# Mutating a nanobody against a HicA family toxin

The target is a type II toxin-antitoxin system HicA family toxin.

Target sequence: MKVKKVKSVKDLLEANGWKYSRTKGDHAIYRKEGAPRSIPIPGKDNDEVAIGTLMSILRQAGLKESDFDKI

Starting nanobody, numbered sequentially along the chain: QVQLVETGGGLVQPGGSLRLSCTASGFLADYSNMTWYRQAPGKQRELVAVIMFSDGRTNYTDSVRGRFTISRDNTKNMVYLQMNSLKPEDTAVYYCNVTVYASWGQGTQVTVSS

Here is the predicted structure of the unmutated complex.
């Protein structure tokens, strides 16, 4: 699994219908119409995302690492 | 405040093409990604296409990938959806969205029928 920056993860979510809603503490909160739960993303745009965090975000969004290749 | 007006819908035969336009009026939504959604009767509204403000990358729902193309005119806050090889299952009201929290417009009806 390749290292990703927080900005790249936000771009992936936005490319898949997730929208920034608000910041809660150090987390950007994303929401999607029809999805029952929001997705919190920790860190600043240029931070690298820990692999475990990336996998959790992808799971919550119903996405896979290969979805980065589609954008 | 931004008002979204979708145009270009109509009745077309299977295999045909349509080009939808989204015109923003009023104060511009700033720099949000621009999107197309659609809603068929009795179904939830679904994402169709997105174009990223920052660098112009695009994404599509799988059922339209290779057939639909989203584009925008950066100078006019307009977004387009070129729809080729239309199928009956593409029949829906199509909506654009140009801000994170913009209200929905009235949409434009696309009907694909022989």
């Amino acid at each position: 699994m390749k290292v990703k920056k927080v900005k790249s993860v936000k771009d992936l979510l936005e490319a898949n219908g997730w929208k920034y809603s608000r910041t809660k503490g150090d987390h950007a909160i994303y929401r999607k119409e029809g999805a029952p739960r929001s997705i919190p993303i920790p860190g600043k745009d240029n931070d690298e995302v820990a692999i475990g965090t990336l996998m959790s975000i992808l799971r919550q969004a119903g996405l896979k690492e290969s979805d980065f290749d589609k954008i | 405040q931004v008002q979204l007006v979708e145009t270009g819908g109509g009745l077309v035969q299977p295999g045909g093409s349509l080009r939808l336009s989204c015109t923003a009026s009023g104060f511009l939504a700033d720099y949000s990604n621009m999107t197309w959604y659609r809603q068929a009767p009795g179904k939830q509204r679904e994402l169709v296409a997105v174009i990223m403000f920052s660098d112009g990358r695009t994404n599509y729902t799988d059922s339209v990938r290779g057939r639909f193309t989203i584009s925008r005119d950066n100078t006019k806050n307009m977004v387009y959806l070129q729809m080729n090889s239309l199928k009956p299952e593409d029949t829906a009201v199509y909506y654009c969205n140009v801000t994170v929290y913009a209200s929905w417009g009235q949409g434009t009806q696309v009907t694909v029928s022989s």

All structures and binding changes here come from a model's predictions, not from measurements.

## Tyrosine 101 to asparagine

What happens when the binder's CDR3 loop trades an aromatic ring for a small amide?

Prediction: The design is expected to bind more weakly than the start, which remains the incumbent, or best design so far. Neither has a reliable placement on the target, so contacts cannot explain the difference.

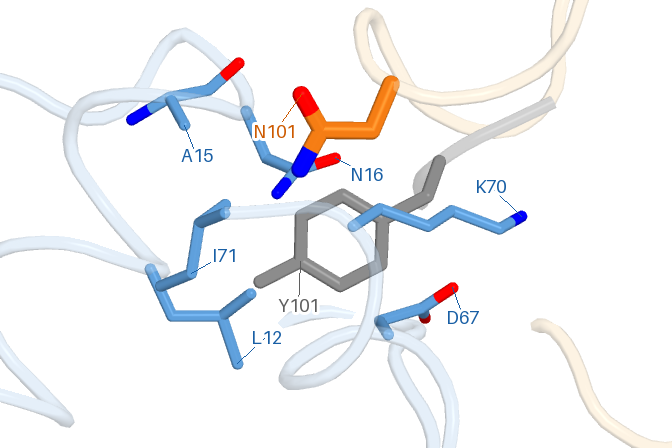
Tyrosine 101 (gray) to asparagine (orange), with the old binder overlaid on the new pose near target Leu12, Asn16 and Ile71 (blue). These views use one predicted model apiece and draw its polar contacts as dashes; the text follows the consensus of the predictions, so the two can differ.

## Asparagine 33 to valine and asparagine 59 to alanine

Do nonpolar side chains suit these CDR1 and CDR2 positions?

Prediction: Computed affinity decreases, and the start stays. Both mutations remove amides capable of hydrogen bonding, but with the pose still uncertain, neither can be singled out.

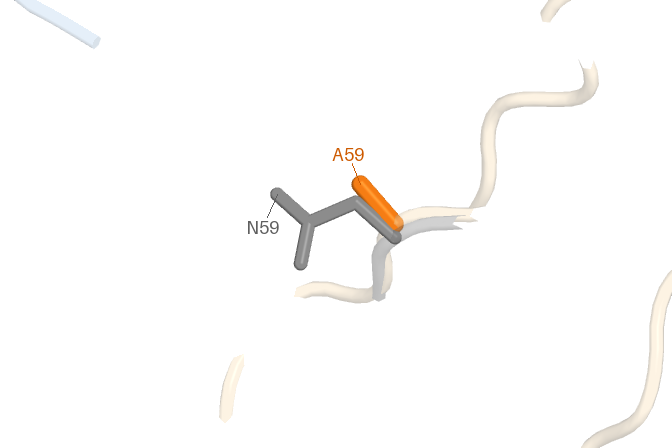
Asparagine 59 to alanine, with the old binder overlaid on the new pose and no target residue close enough to draw.

## Phenylalanine 53 to threonine and valine 100 to methionine

How does a smaller residue in CDR2 combine with a longer one in CDR3?

Prediction: The pair is predicted to bind more tightly, and this design becomes the incumbent.

A credible pose now emerges. Binder Met100 rests against target Tyr20, a good match of flexible, sulfur-containing chain and aromatic ring, while binder Thr53 makes no consistent contact. Methionine offers the more visible explanation, but losing the phenylalanine could also matter.

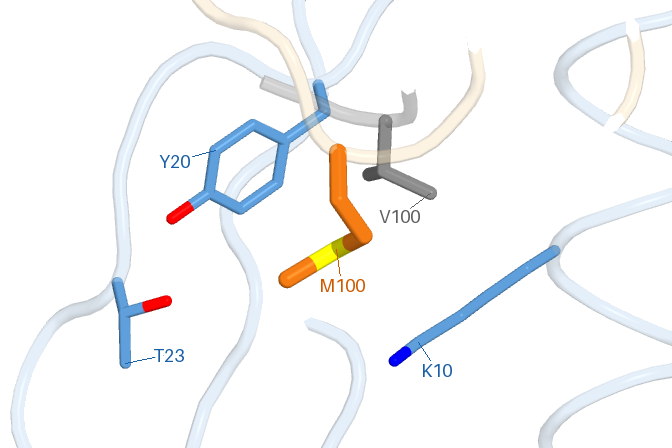
Valine 100 to methionine near target Lys10, Tyr20 and Thr23, with the old binder overlaid on the new pose.

## Tyrosine 101 to asparagine, revisited

Does this mutation behave differently next to Met100?

Prediction: Modelled affinity is essentially unchanged, so the incumbent stays.

Either residue hydrogen bonds to target Lys19 through the backbone, which may explain why the ring is dispensable here. Two other contacts disappear at no clear net cost: binder Met52 against target Ala15, and the backbone bond from binder Ala102 to Lys19.

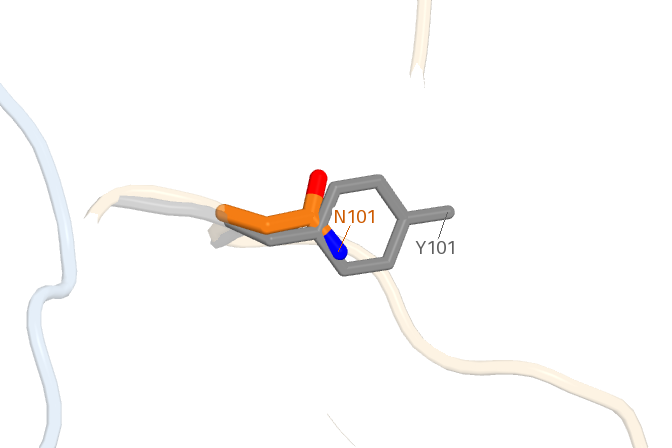
Tyrosine 101 to asparagine, with no target residue near enough to show.

## Arginine 57 to glutamate

What does reversing a charge in CDR2 do?

Prediction: Expected affinity decreases sharply, and arginine is kept.

Binder Arg57 lies against target Ile71 and hydrogen bonds to its backbone. Glutamate is shorter and cannot donate hydrogen bonds as arginine does, which may be why the binder no longer docks convincingly.

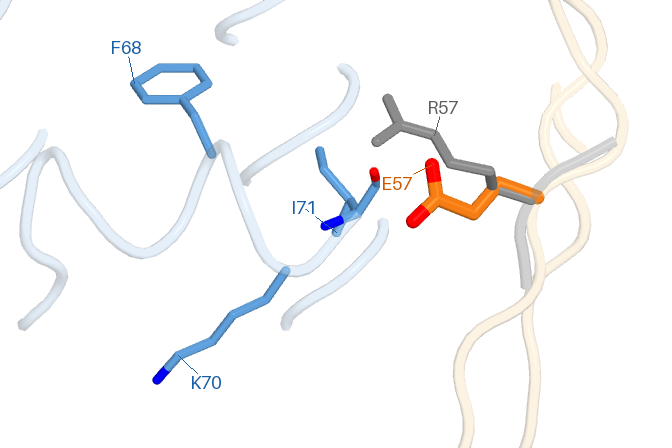
Arginine 57 to glutamate, overlaid on the incumbent's pose beside target Phe68, Lys70 and Ile71.

## Arginine 57 to serine

How does a small, neutral residue fare in the same place?

Prediction: This design is also predicted to bind far more weakly and is set aside.

The pose is again uncertain. Serine adds no negative charge, so the likelier shared cause is the loss of arginine's long reach to target Ile71.

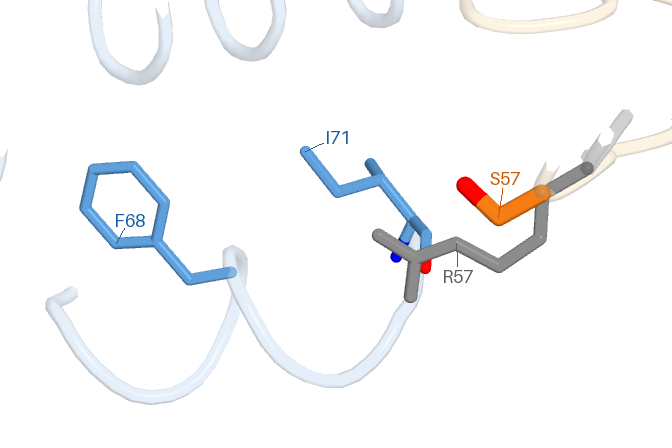
Arginine 57 to serine, with target Phe68 and Ile71.

## Tyrosine 31 to tryptophan

Does a larger ring in CDR1 make a difference?

Prediction: Computed binding stays about level, and the mutation is not carried forward.

Binder Tyr31 leans on target Lys7 and makes a backbone hydrogen bond to it. Trp31 has no lasting contact, while binder Tyr37 gains one with target Lys19. Either the changes offset each other or the Lys7 contact contributes little.

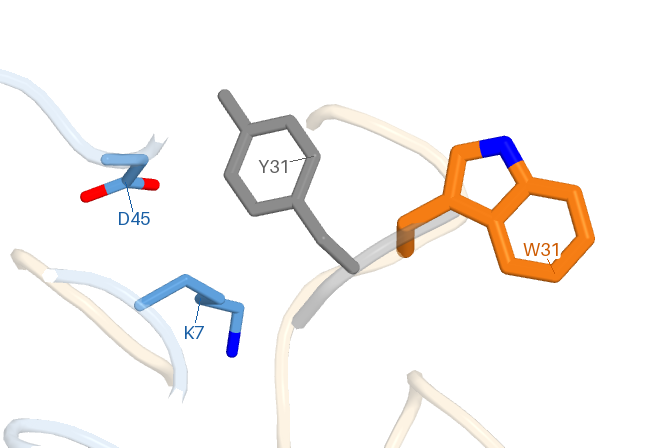
Tyrosine 31 to tryptophan, with target Lys7 and Asp45.

## Valine 50 to methionine and serine 103 to aspartate

What about more bulk in CDR2 and a negative charge in CDR3?

Prediction: Weaker binding is expected, so the incumbent holds.

Binder Val50 sits against Ala15 on a target helix, and binder Ser103 only grazes target Lys19. The variant has no dependable pose. Methionine might crowd the helix, or aspartate might fit poorly despite the nearby positive charge, but the two effects cannot be separated.

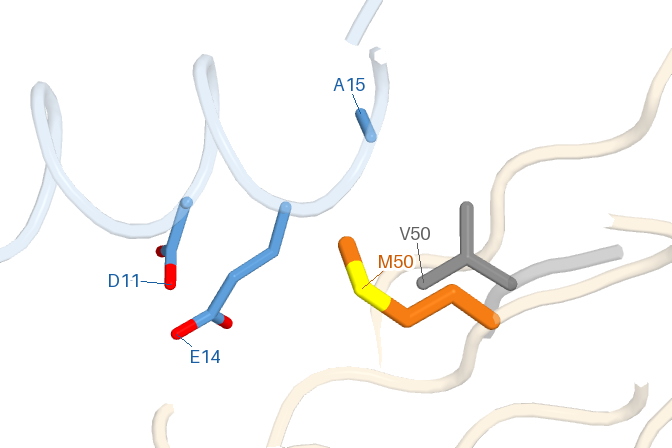
Valine 50 to methionine, with target Asp11, Glu14 and Ala15.

## Threonine 99 to arginine

Does a long, positive side chain suit this CDR3 position?

Prediction: Modelled affinity decreases steeply, and threonine remains.

Binder Thr99 nestles against Glu14 on the target helix and hydrogen bonds to it. Arginine could in principle form a salt bridge there, yet the binder loses its defined placement. The site may simply lack room.

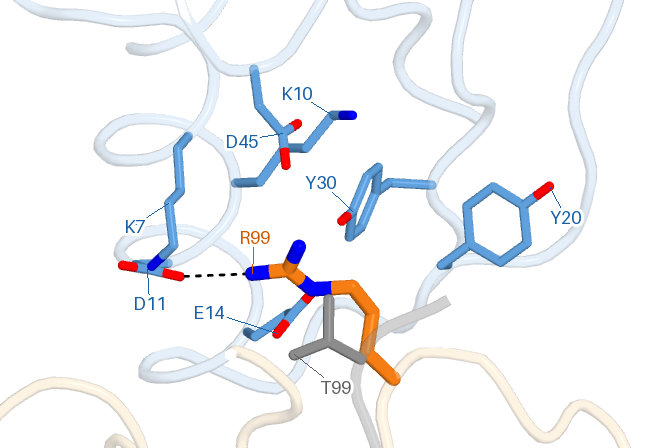
Threonine 99 to arginine, with target residues including Lys10, Asp11, Glu14 and Tyr20.

## Threonine 99 to lysine

Is a slimmer positive residue any different?

Prediction: The lysine design is predicted to bind much more weakly too, leaving the incumbent in place.

No trustworthy pose replaces the one in which threonine bonds to target Glu14. Together, the two basic residues suggest that complementary charge cannot make up for excess length.

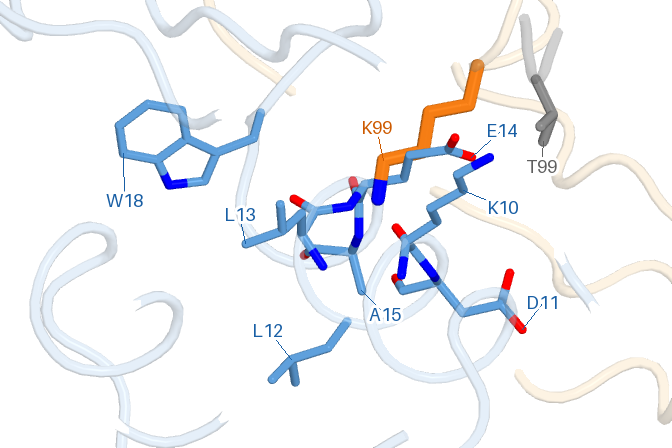
Threonine 99 to lysine, overlaid on the incumbent's pose near target Lys10, Asp11 and Glu14.

## Asparagine 33 to glutamine

What if this CDR1 amide extends one carbon further?

Prediction: A large decrease in predicted affinity follows, and asparagine stays.

Binder Asn33 hydrogen bonds to both Asp11 and Glu14, about one turn apart on the target helix. Glutamine has the same functional group but yields no settled pose, which suggests that the amide's exact position matters.

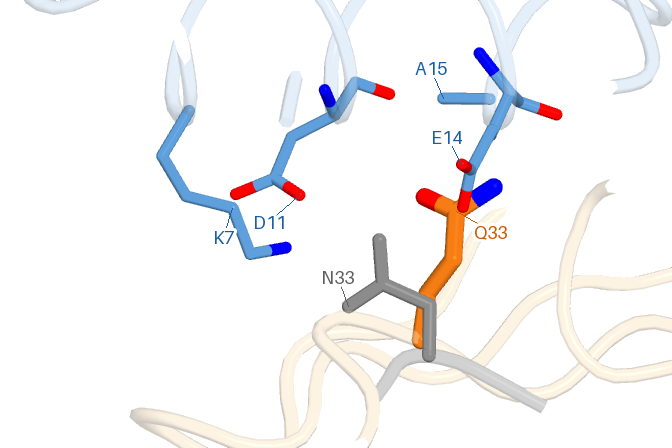
Asparagine 33 to glutamine, overlaid on the incumbent's pose near target Asp11 and Glu14.

## Tyrosine 101 to serine

Can a small hydroxyl side chain stand in for this tyrosine?

Prediction: The design is expected to bind more weakly and is dropped.

The incumbent's backbone bond to target Lys19 should be possible with serine too, yet the pose becomes unreliable. Since asparagine is tolerated in this same background, the contacts alone do not explain the result.

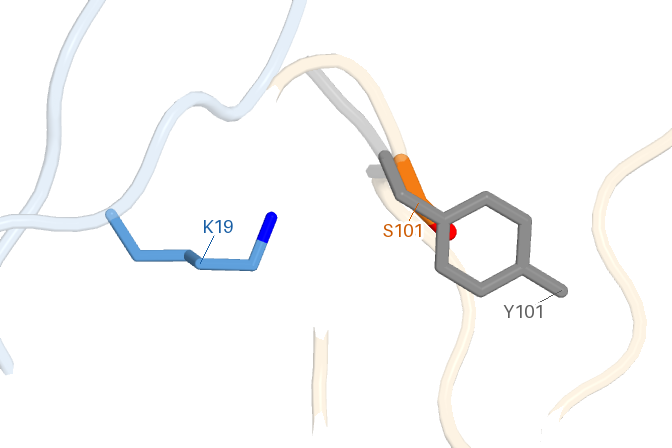
Tyrosine 101 to serine, with target Lys19.

## Methionine 52 to arginine and arginine 57 to alanine

What happens when CDR2 carries its arginine at a different position?

Prediction: Computed affinity decreases greatly, and neither mutation is kept.

In the incumbent, Met52 touches target Asp11 and Ala15, while Arg57 holds target Ile71. The variant cannot be placed with confidence. Losing Arg57 could account for this, given the other replacements there, so the effect of Arg52 is unknown.

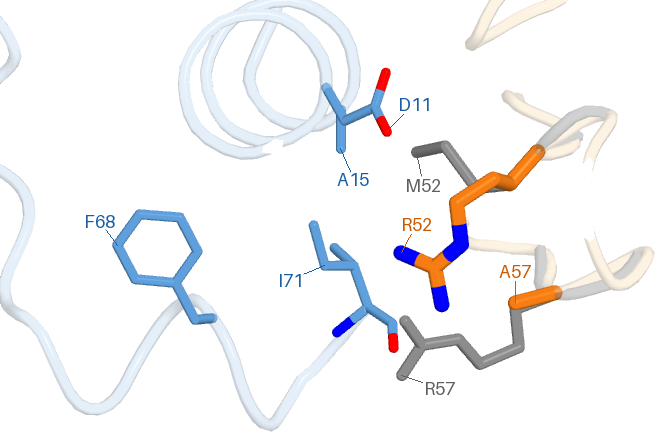
Methionine 52 to arginine and arginine 57 to alanine, overlaid on the incumbent's pose near target Asp11, Ala15, Phe68 and Ile71.

## Threonine 99 to serine

How much does removing one methyl group matter?

Prediction: The design is predicted to bind far more tightly and becomes the incumbent.

Binder Ser99 keeps the hydrogen bond to target Glu14 but no longer presses against that residue. Threonine's methyl group may have crowded the helix, a reading that also fits the arginine and lysine results.

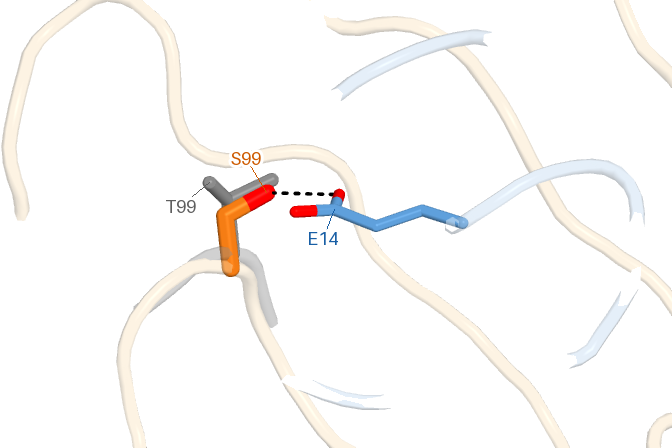
Threonine 99 to serine, with target Glu14.

## Methionine 52 to phenylalanine and tyrosine 101 to asparagine

What comes of adding a ring to CDR2 while removing one from CDR3?

Prediction: Modelled affinity increases, and both mutations join the incumbent.

Binder Phe52 retains methionine's contacts with target Asp11 and Ile71, though not Ala15. Binder Asn101 keeps the backbone bond to target Lys19, which gains a contact with binder Tyr37 and loses its bond to binder Ala102. A rigid ring plausibly suits the hydrophobic Ile71, and Asn101 alone made little difference in the previous test, but Phe52 is never tried by itself.

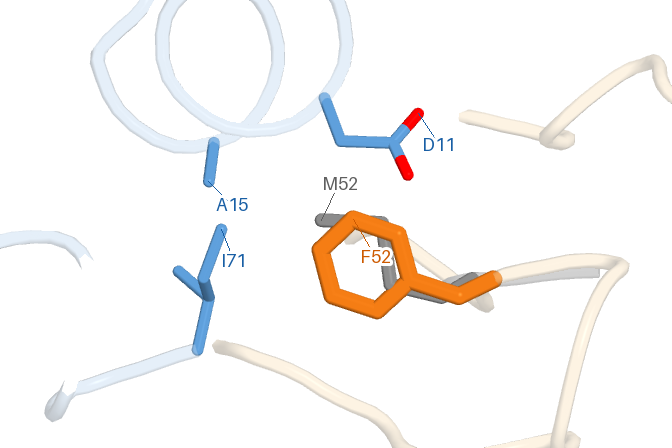
Methionine 52 to phenylalanine, with target Asp11, Ala15 and Ile71.

## Asparagine 97 to serine

How does a shorter polar residue fare at the base of CDR3?

Prediction: Tighter binding is expected, making this design the incumbent.

Where binder Asn97 only rests against target Lys19, Ser97 hydrogen bonds to it. Elsewhere, binder Ser32 gains a hydrogen bond to target Asp11, and binder Arg45 forms a salt bridge with target Glu33. Binder Tyr37 shifts from target Lys19 to Gly17, and binder Ser99 loses its bond to target Glu14. The gain may reflect this wider resettling as much as the local bond.

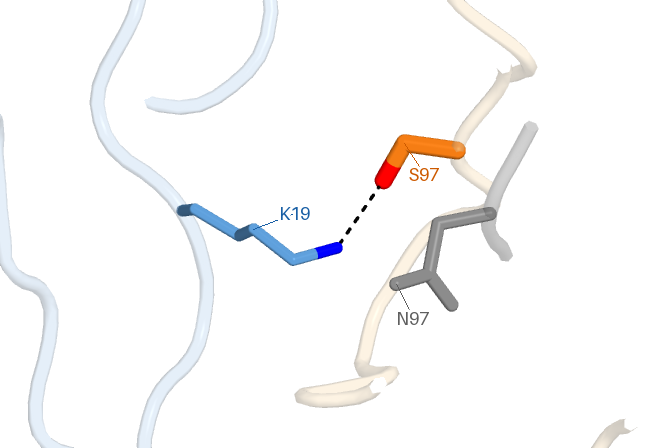
Asparagine 97 to serine, with target Lys19.

## Serine 99 to glycine

What if position 99 has no side chain at all?

Prediction: Expected affinity decreases sharply, so serine is retained.

Both residues only brush target Glu14, so the contacts do not explain the drop. Glycine may make CDR3 too flexible to hold its shape.

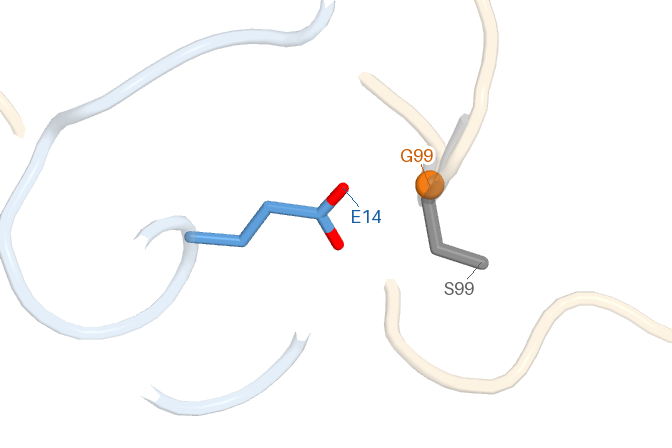
Serine 99 to glycine, with target Glu14.

## Asparagine 33 to serine and alanine 102 to methionine

What follows from shortening a CDR1 residue and lengthening one in CDR3?

Prediction: The pair is predicted to bind far more weakly, and the incumbent stands.

Binder Asn33 bridges target Asp11 and Glu14, while binder Ala102 fits against Tyr20 and Ser21 on a target strand. The variant has no clear pose. Serine may be too short for the bridge, methionine too large for the strand, or both.

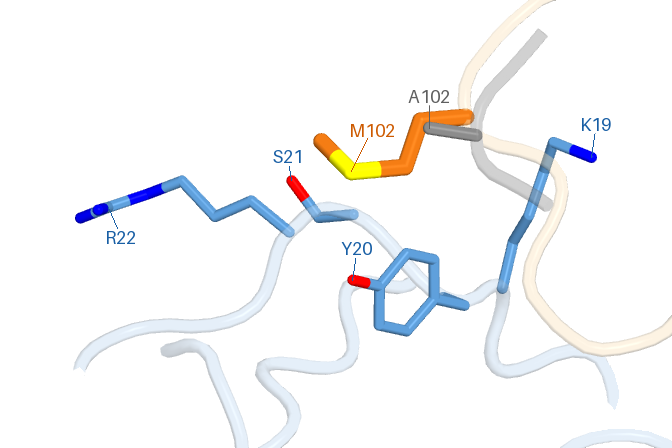
Alanine 102 to methionine, overlaid on the incumbent's pose near target Lys19, Tyr20, Ser21 and Arg22.

## What this target wants from a binder

The best design carries Phe52, Thr53, Ser97, Ser99, Met100 and Asn101. It has a confidently modelled interface and is predicted to bind far more tightly than the start.

Final sequence: QVQLVETGGGLVQPGGSLRLSCTASGFLADYSNMTWYRQAPGKQRELVAVIFTSDGRTNYTDSVRGRFTISRDNTKNMVYLQMNSLKPEDTAVYYCSVSMNASWGQGTQVTVSS

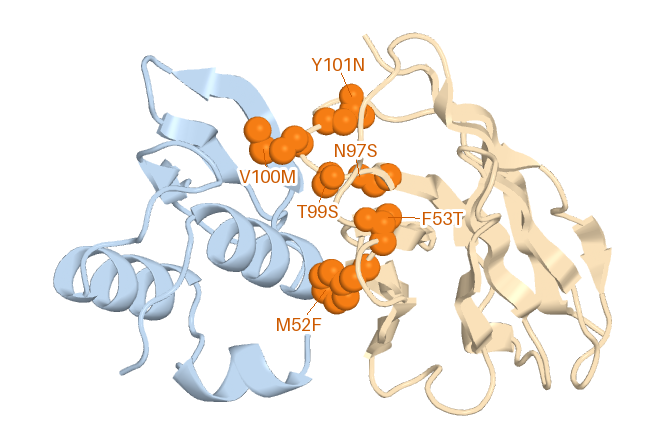
The final complex, with the target pale blue, the binder pale orange and the side chains that differ from the start as orange spheres.

Along the target helix bearing Asp11, Glu14 and Ala15, the predictions favor compact binder residues: Ser32 and Asn33 to hydrogen bond with the acids, and Val50 to meet the alanine. At binder position 99, serine is preferred over both larger residues and glycine.

At target Ile71, they favor the reach and hydrogen bonding of binder Arg57, with a hydrophobic residue such as Phe52 alongside.

On the target strand from Lys19 to Ser21, the favored design uses a small hydroxyl at binder position 97, nonpolar packing from Met100 and Ala102, and backbone bonds from Asn101 and Ser103. The binder's framework adds contacts through Tyr37, Gln44, Arg45, Leu47 and Trp104, though no mutation tests them.

The predictions argue against replacing binder Arg57, lengthening Asn33, putting serine at 101, or placing long, positive side chains at 99 just because an acidic target residue is nearby.